Client: This site mixes greasy side chains with charged and amide groups, spread over helices, strands and loops. How does a nanobody cover the grease while satisfying the polar groups? The target is a pyridoxamine 5'-phosphate oxidase N-terminal domain-containing protein from Actinomycetes.

Target sequence: MTLSTREREQFLAEPHIGALSVVERPDRAPLTVPIWYQYTPGGELWVRTGPDSRKARAIRSAGRFSLMVQRTEPTVRYVSVEGPVTRTAPDSHELSWEMAARYLPEDQVAAFVEYDRTRLGEHFVLYMRPEHWVAADLGSF

Starting nanobody: QVQLQESGGGLVQAGGSLRLSCAASGSIDGMYVMTWYRQAPGKQREWVATMIEGFFNFYASSVEGRFTLSRDNAKNTVYLQMNSLKPEDTAVYYCNLYQGKRDYWGQGTQVTVSS

Predicted complex (target, then binder):
Amino acid sequence: MTLSTREREQFLAEPHIGALSVVERPDRAPLTVPIWYQYTPGGELWVRTGPDSRKARAIRSAGRFSLMVQRTEPTVRYVSVEGPVTRTAPDSHELSWEMAARYLPEDQVAAFVEYDRTRLGEHFVLYMRPEHWVAADLGSF
Amino acid sequence: QVQLQESGGGLVQAGGSLRLSCAASGSIDGMYVMTWYRQAPGKQREWVATMIEGFFNFYASSVEGRFTLSRDNAKNTVYLQMNSLKPEDTAVYYCNLYQGKRDYWGQGTQVTVSS
């Protein structure tokens, strides 16, 4: 079954672990890694990553990336979206907090934000405009 | 309806090791967060370690380097390996599962570290 525009955007807005894919070399399959992301329907999708990470270098070179999310209950559903990077921004406490609060229980957000700041290195933010979508609901198995 | 059961607690000498288990029953689909807390007598419950399923783990500074999370997918069980135990680690240890804005708690398992 295909998804309506509203359905695919609403699904992407839910906090799923994203599979980010980016062409690193034209003669190889894309680099694919898990990532947290933020998305509001009608808006841009954004991610936080290290500026010298392999994914960041590949995205900088390719100028675009894909992100797929999925679930298996109550039905098997996936949404994949790809588009160009439109801008970057420096990381901030506010953006780090917003991302963590999307995925973590309220009482652990502060602990994660501090852990991230002290142990996981510096980050920056990449914004992508969703342009091309692939989405399906495969029903219950 | 998720139910959690901790096990593996006990009495151990300082410097020793224990492995705690948190076994989940019921249906779990999608991203979840499994967290260990501990509570010593007369103190507030304290965060110990968190596993973000499919992503990564992170730890309170008091236990980092000594405690390690792992899981057994076949048994729906998360483990907390506790090494180099100190008397300060003495507490009841609780596991929590967070999914879909809901918390599920186990009953706790006692860890006692003698000096």

Consultant: Every structure and effect here is computed, with no binding measurements behind it. Numbering runs sequentially along each chain, without an antibody scheme. At the start, the binder's CDR2 lies against the target's Trp36 and Phe112, CDR1 reaches Thr72 and Leu104, and CDR3 meets Pro105.

Client: Should I prioritize I52L/F56S?

Consultant: No, predicted binding falls. In CDR2, the binder's Ile52 sits against the target's Trp36 and Leu104, and Phe56 against Phe112 and Leu120. The mutant cannot be placed reliably, so its contacts are unknown. Losing an aromatic ring from a greasy patch is a plausible cause, but the two changes are not separated.

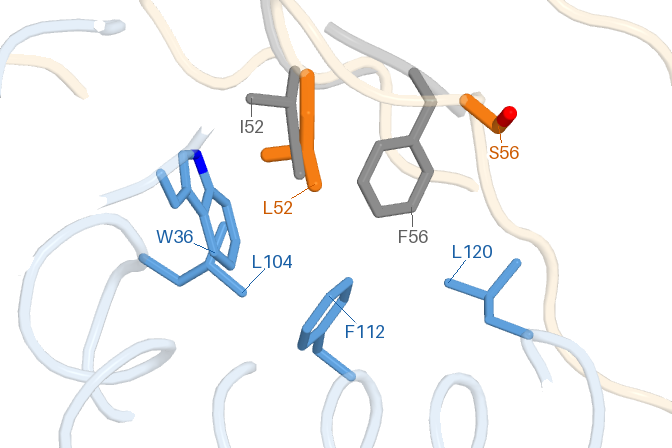
I52L/F56S is laid onto the earlier pose near target Trp36, Leu104, Phe112 and Leu120, with old side chains gray, new ones orange and target residues blue. Only one of the repeated predictions is pictured each time, with dashes for its possible hydrogen bonds; the text counts only contacts that most of the models share.

Client: Is G54L better, worse or the same?

Consultant: Better, by prediction, and it becomes the current lead. This CDR2 position only grazes the target's Pro34 with either residue, though the binder's Thr50 now rests against Gln108. Direct contact explains little; replacing a flexible glycine may steady the loop.

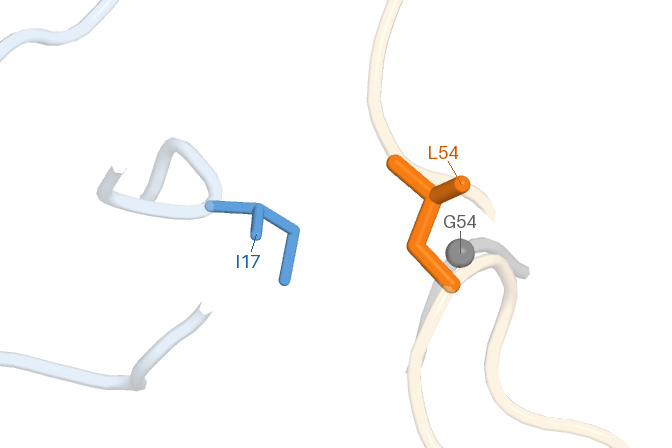
G54L is shown with target Ile17.

Client: L54S/F55W: good idea or bad?

Consultant: Bad; modelled binding drops. Binder Trp55 keeps phenylalanine's contacts with the target's Pro34, Ile35 and Trp36 and adds Ile17. However, Ser54 leaves Pro34, and framework Trp47 loses Gln108. A bigger ring does not ensure a gain, though either change could be responsible.

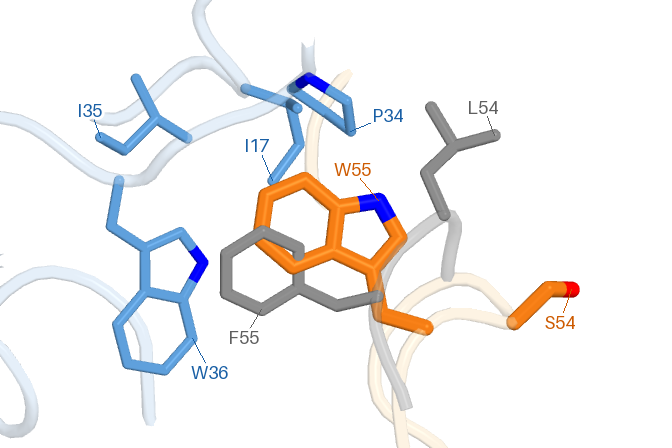
L54S/F55W is shown with target Ile17, Pro34, Ile35 and Trp36.

Client: Does L54V tend to improve or spoil binding?

Consultant: It is predicted to do neither, so leucine stays. Valine gives up the glancing contact with the target's Pro34, suggesting that this contact matters little in the current lead.

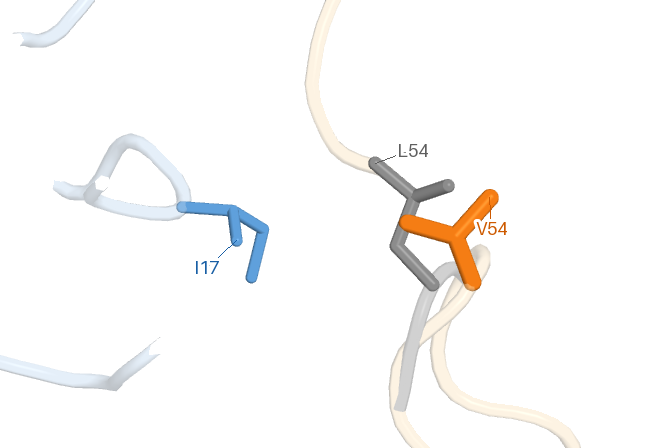
L54V is shown with target Ile17.

Client: Is it true that D29E leaves binding unaffected?

Consultant: Yes, essentially, in the prediction. In CDR1, the binder's Asp29 hydrogen-bonds to the target's Thr72 and to the backbone of Thr72 and Glu73. The longer glutamate merely leans on Glu73. Those bonds seem dispensable, perhaps because water competes for them, but Asp29 remains.

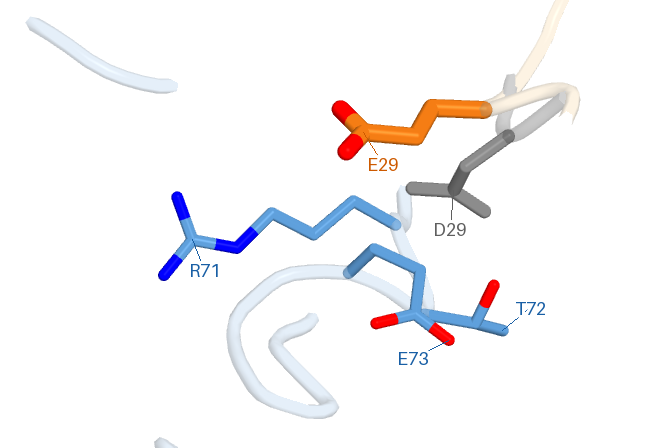
D29E is shown with target Arg71, Thr72 and Glu73.

Client: Should T35H be a priority?

Consultant: No, predicted binding falls sharply. The binder's Thr35, in CDR1, hydrogen-bonds to the target's Gln108, as do its Tyr37 and Thr50. With histidine, no dependable arrangement of the complex emerges. The bulkier ring probably cannot fit this polar cluster.

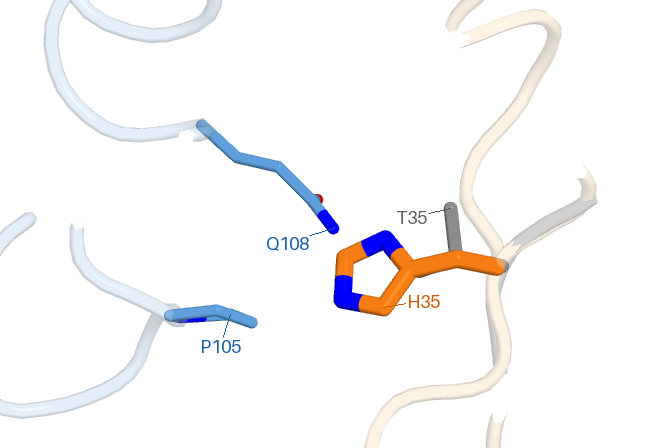
T35H is laid onto the earlier pose beside target Pro105 and Gln108.

Client: How does F55N compare with the current lead?

Consultant: It is predicted to be worse. Binder Phe55 covers the target's Pro34, Ile35 and Trp36, whereas asparagine holds no lasting contact. A small polar amide is presumably a poor cover for this nonpolar strand and its neighboring ring.

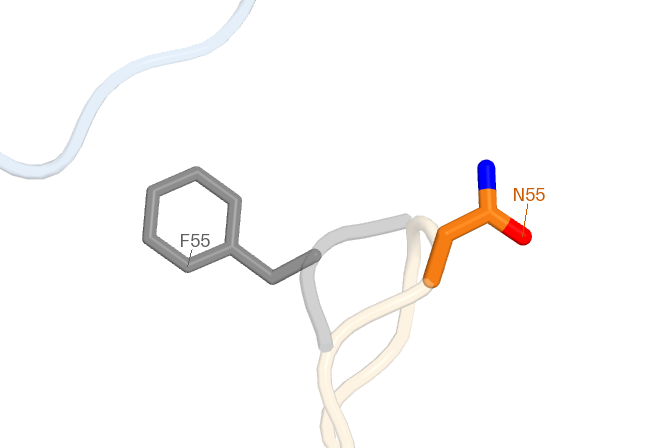
F55N is shown with the old binder laid onto the new pose and no target residue near enough to draw.

Client: Is S27K a good idea?

Consultant: Neither good nor bad; computed binding holds steady. The binder's Ser27, in CDR1, makes no regular contact, and lysine just brushes the target's Glu73. The opposite charges form no salt bridge, and serine stays.

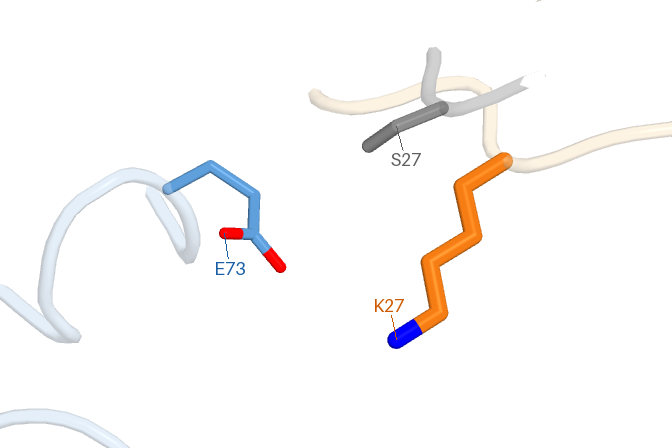
S27K is shown with target Glu73.

Client: Does E53P/F55L help or hurt?

Consultant: It helps predicted binding, and both changes enter the current lead. Binder Pro53 drops glutamate's faint contact with the target's Ile17. Leu55 keeps Pro34 and Trp36 but releases Ile35, while Phe56 gains Trp36. Proline may stiffen CDR2, and leucine may make room for its neighbor, but neither can take the credit alone.

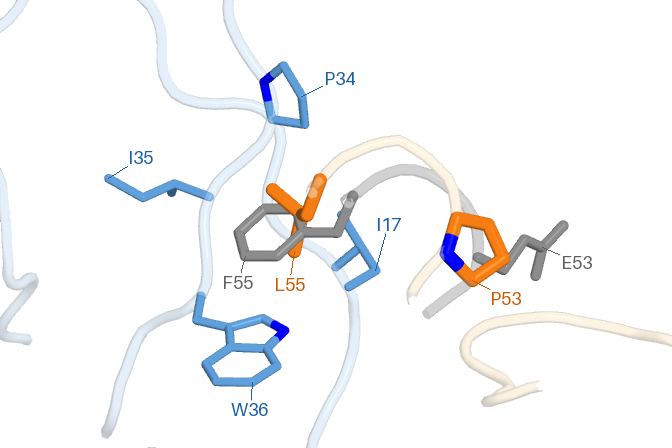
E53P/F55L is shown with target Ile17, Pro34, Ile35 and Trp36.

Client: Would V33N/G100L leave binding as it is?

Consultant: No, predicted binding rises greatly, and both are carried forward. In CDR1, binder position 33 trades valine's contact with the target's Leu104 for an asparagine hydrogen bond to the Tyr103 backbone. In CDR3, Leu100 reaches Pro15 and His16, where glycine had no hold.

The binder's Pro53 and Leu55 also settle onto Ile17, and Phe56 onto Tyr115, while Met31 leaves Tyr103. Satisfying a backbone group and covering more surface could both contribute, in unknown shares.

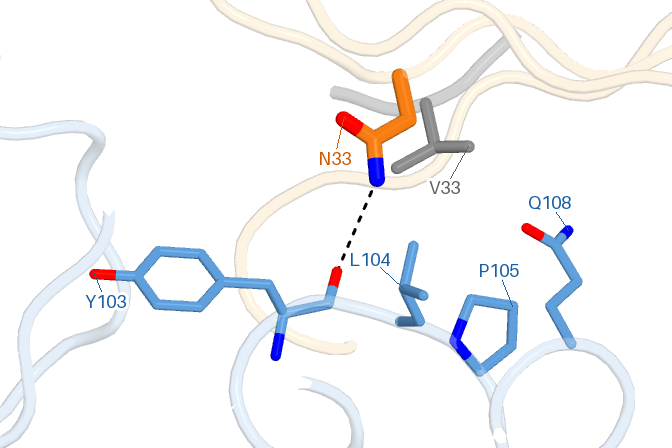
V33N is shown with target Tyr103, Leu104, Pro105 and Gln108.

Client: Does Y98F deserve priority?

Consultant: No, modelled binding falls. Either ring at this CDR3 position lies against the target's Leu104 and Pro105. Yet the binder's Leu55 loses Ile17, and Phe56 loses Trp36. The hydroxyl may help set the binder's seating, though the local contacts do not show how.

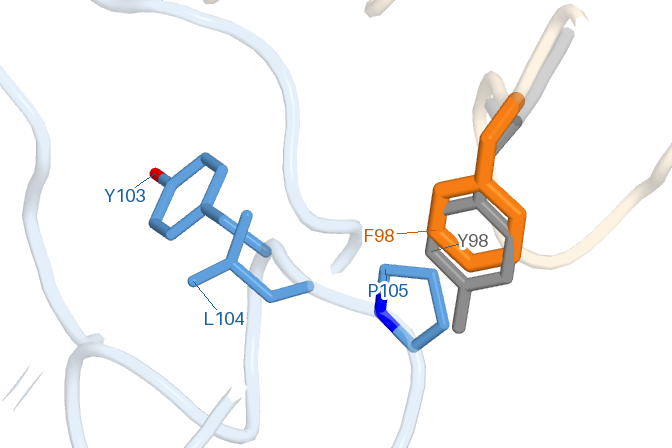
Y98F is shown with target Tyr103, Leu104 and Pro105.

Client: Is L54G better or worse than the current lead?

Consultant: Far worse, by prediction. Binder Leu54 now rests fully on the target's Pro34, which glycine only skims. Ile52 loses Leu104, and Pro53 and Leu55 lose Ile17, although Asp29 gains contact with Thr72. With valine tolerated earlier, this suggests that a side chain here supports the shape of CDR2.

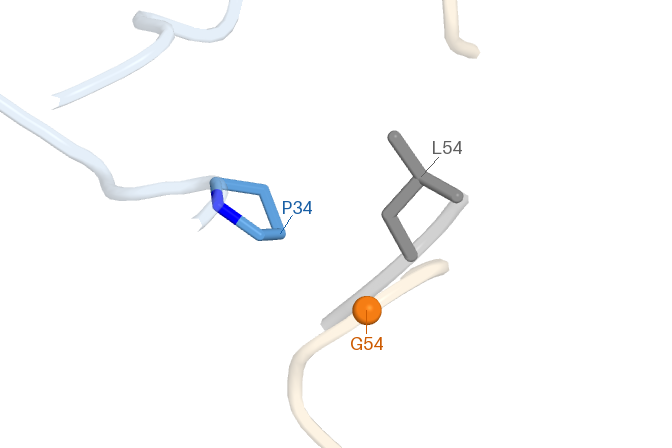
L54G is shown with target Pro34.

Client: N57D: good or bad for binding?

Consultant: Bad; expected affinity drops. Both residues at this CDR2 position scarcely reach the target's Tyr115. The binder's Pro53 and Leu55 slip off Ile17, however, and Phe56 off Trp36. The new negative charge may disturb the loop indirectly.

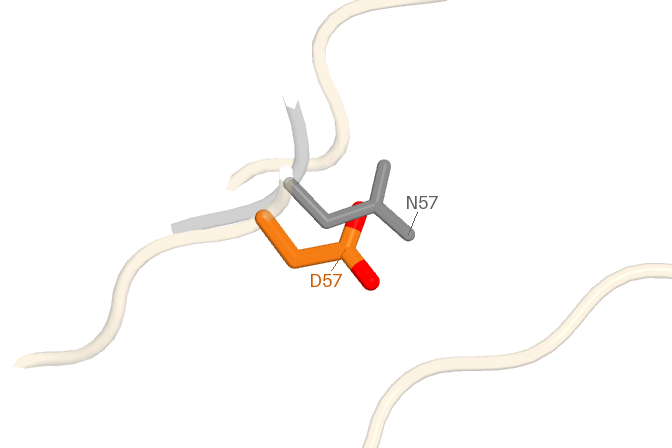
N57D is shown with no target residue near enough to draw.

Client: Does I28G improve or spoil things?

Consultant: Neither, in the prediction, and isoleucine stays. The binder loses a marginal CDR1 contact with the target's Glu73, along with Asp29's bond to the Thr72 backbone. This edge again appears forgiving.

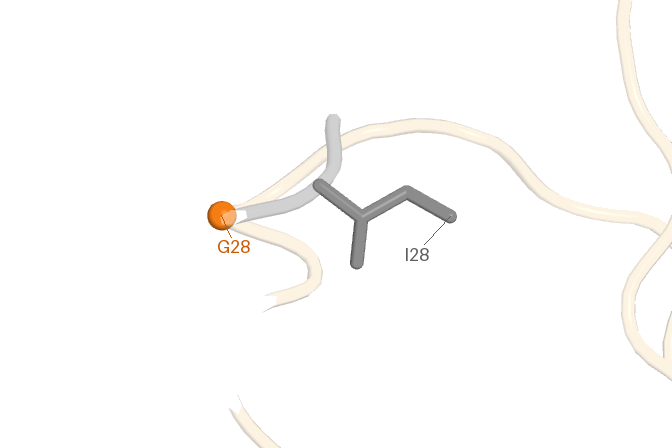
I28G is shown with the old binder laid onto the new pose and no target residue near enough to draw.

Client: Is binding unaffected by D29G/Y98S?

Consultant: No, it is predicted to drop steeply. Binder Gly29 forfeits the hydrogen bonds to the target's Thr72, and Ser98 abandons Leu104 and Pro105. The bonds from Asn33 to Tyr103 and Thr35 to Gln108 vanish, as does Pro53's contact with Ile17. A new salt bridge from the binder's Arg102 to the target's Glu73 does not compensate. Earlier mutants make the lost tyrosine the likelier cause, but neither change appears alone.

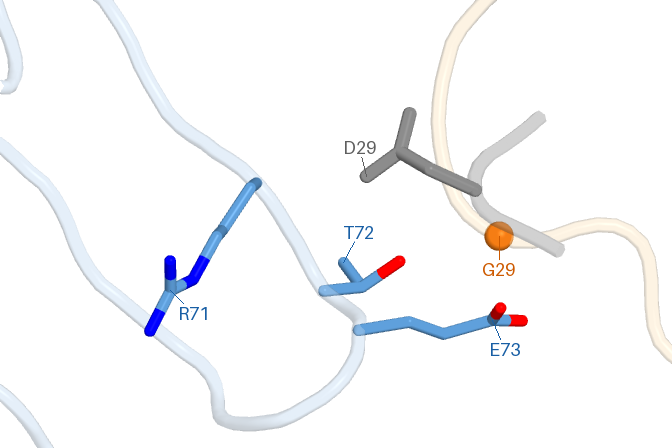
D29G is shown with target Arg71, Thr72 and Glu73.

Client: Which design comes out best overall?

Consultant: The one carrying V33N/E53P/G54L/F55L/G100L. It has a confidently modelled interface and is predicted to bind far better than the start.

Its sequence: QVQLQESGGGLVQAGGSLRLSCAASGSIDGMYNMTWYRQAPGKQREWVATMIPLLFNFYASSVEGRFTLSRDNAKNTVYLQMNSLKPEDTAVYYCNLYQLKRDYWGQGTQVTVSS

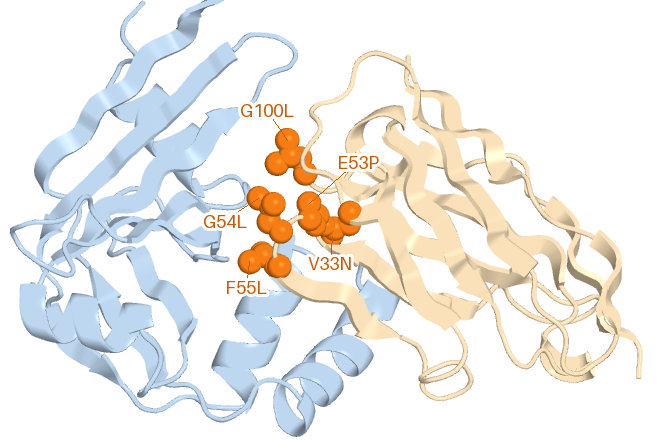
The whole final complex has the target in pale blue, the binder in pale orange and side chains differing from the start as orange spheres.

Client: What does this target want from a binder?

Consultant: The predictions favor a nonpolar CDR2. Binder Pro53, Leu54 and Leu55 cover the target's Ile17, Pro34 and Trp36, while Ile52 and the aromatic Phe56 and Phe58 gather around Phe112. In CDR3, they favor Tyr98 against Leu104 and Pro105, and Leu100 against Pro15 and His16, the latter gained together with Asn33.

Polar groups need partners that fit: Asn33 for the target's Tyr103 backbone, and the small Thr35, alongside Tyr37 and Thr50, for Gln108. Binder positions 27 to 29 look more tolerant. The predictions argue against histidine at 35, glycine at 54, asparagine at 55, aspartate at 57 and any trimming of Tyr98.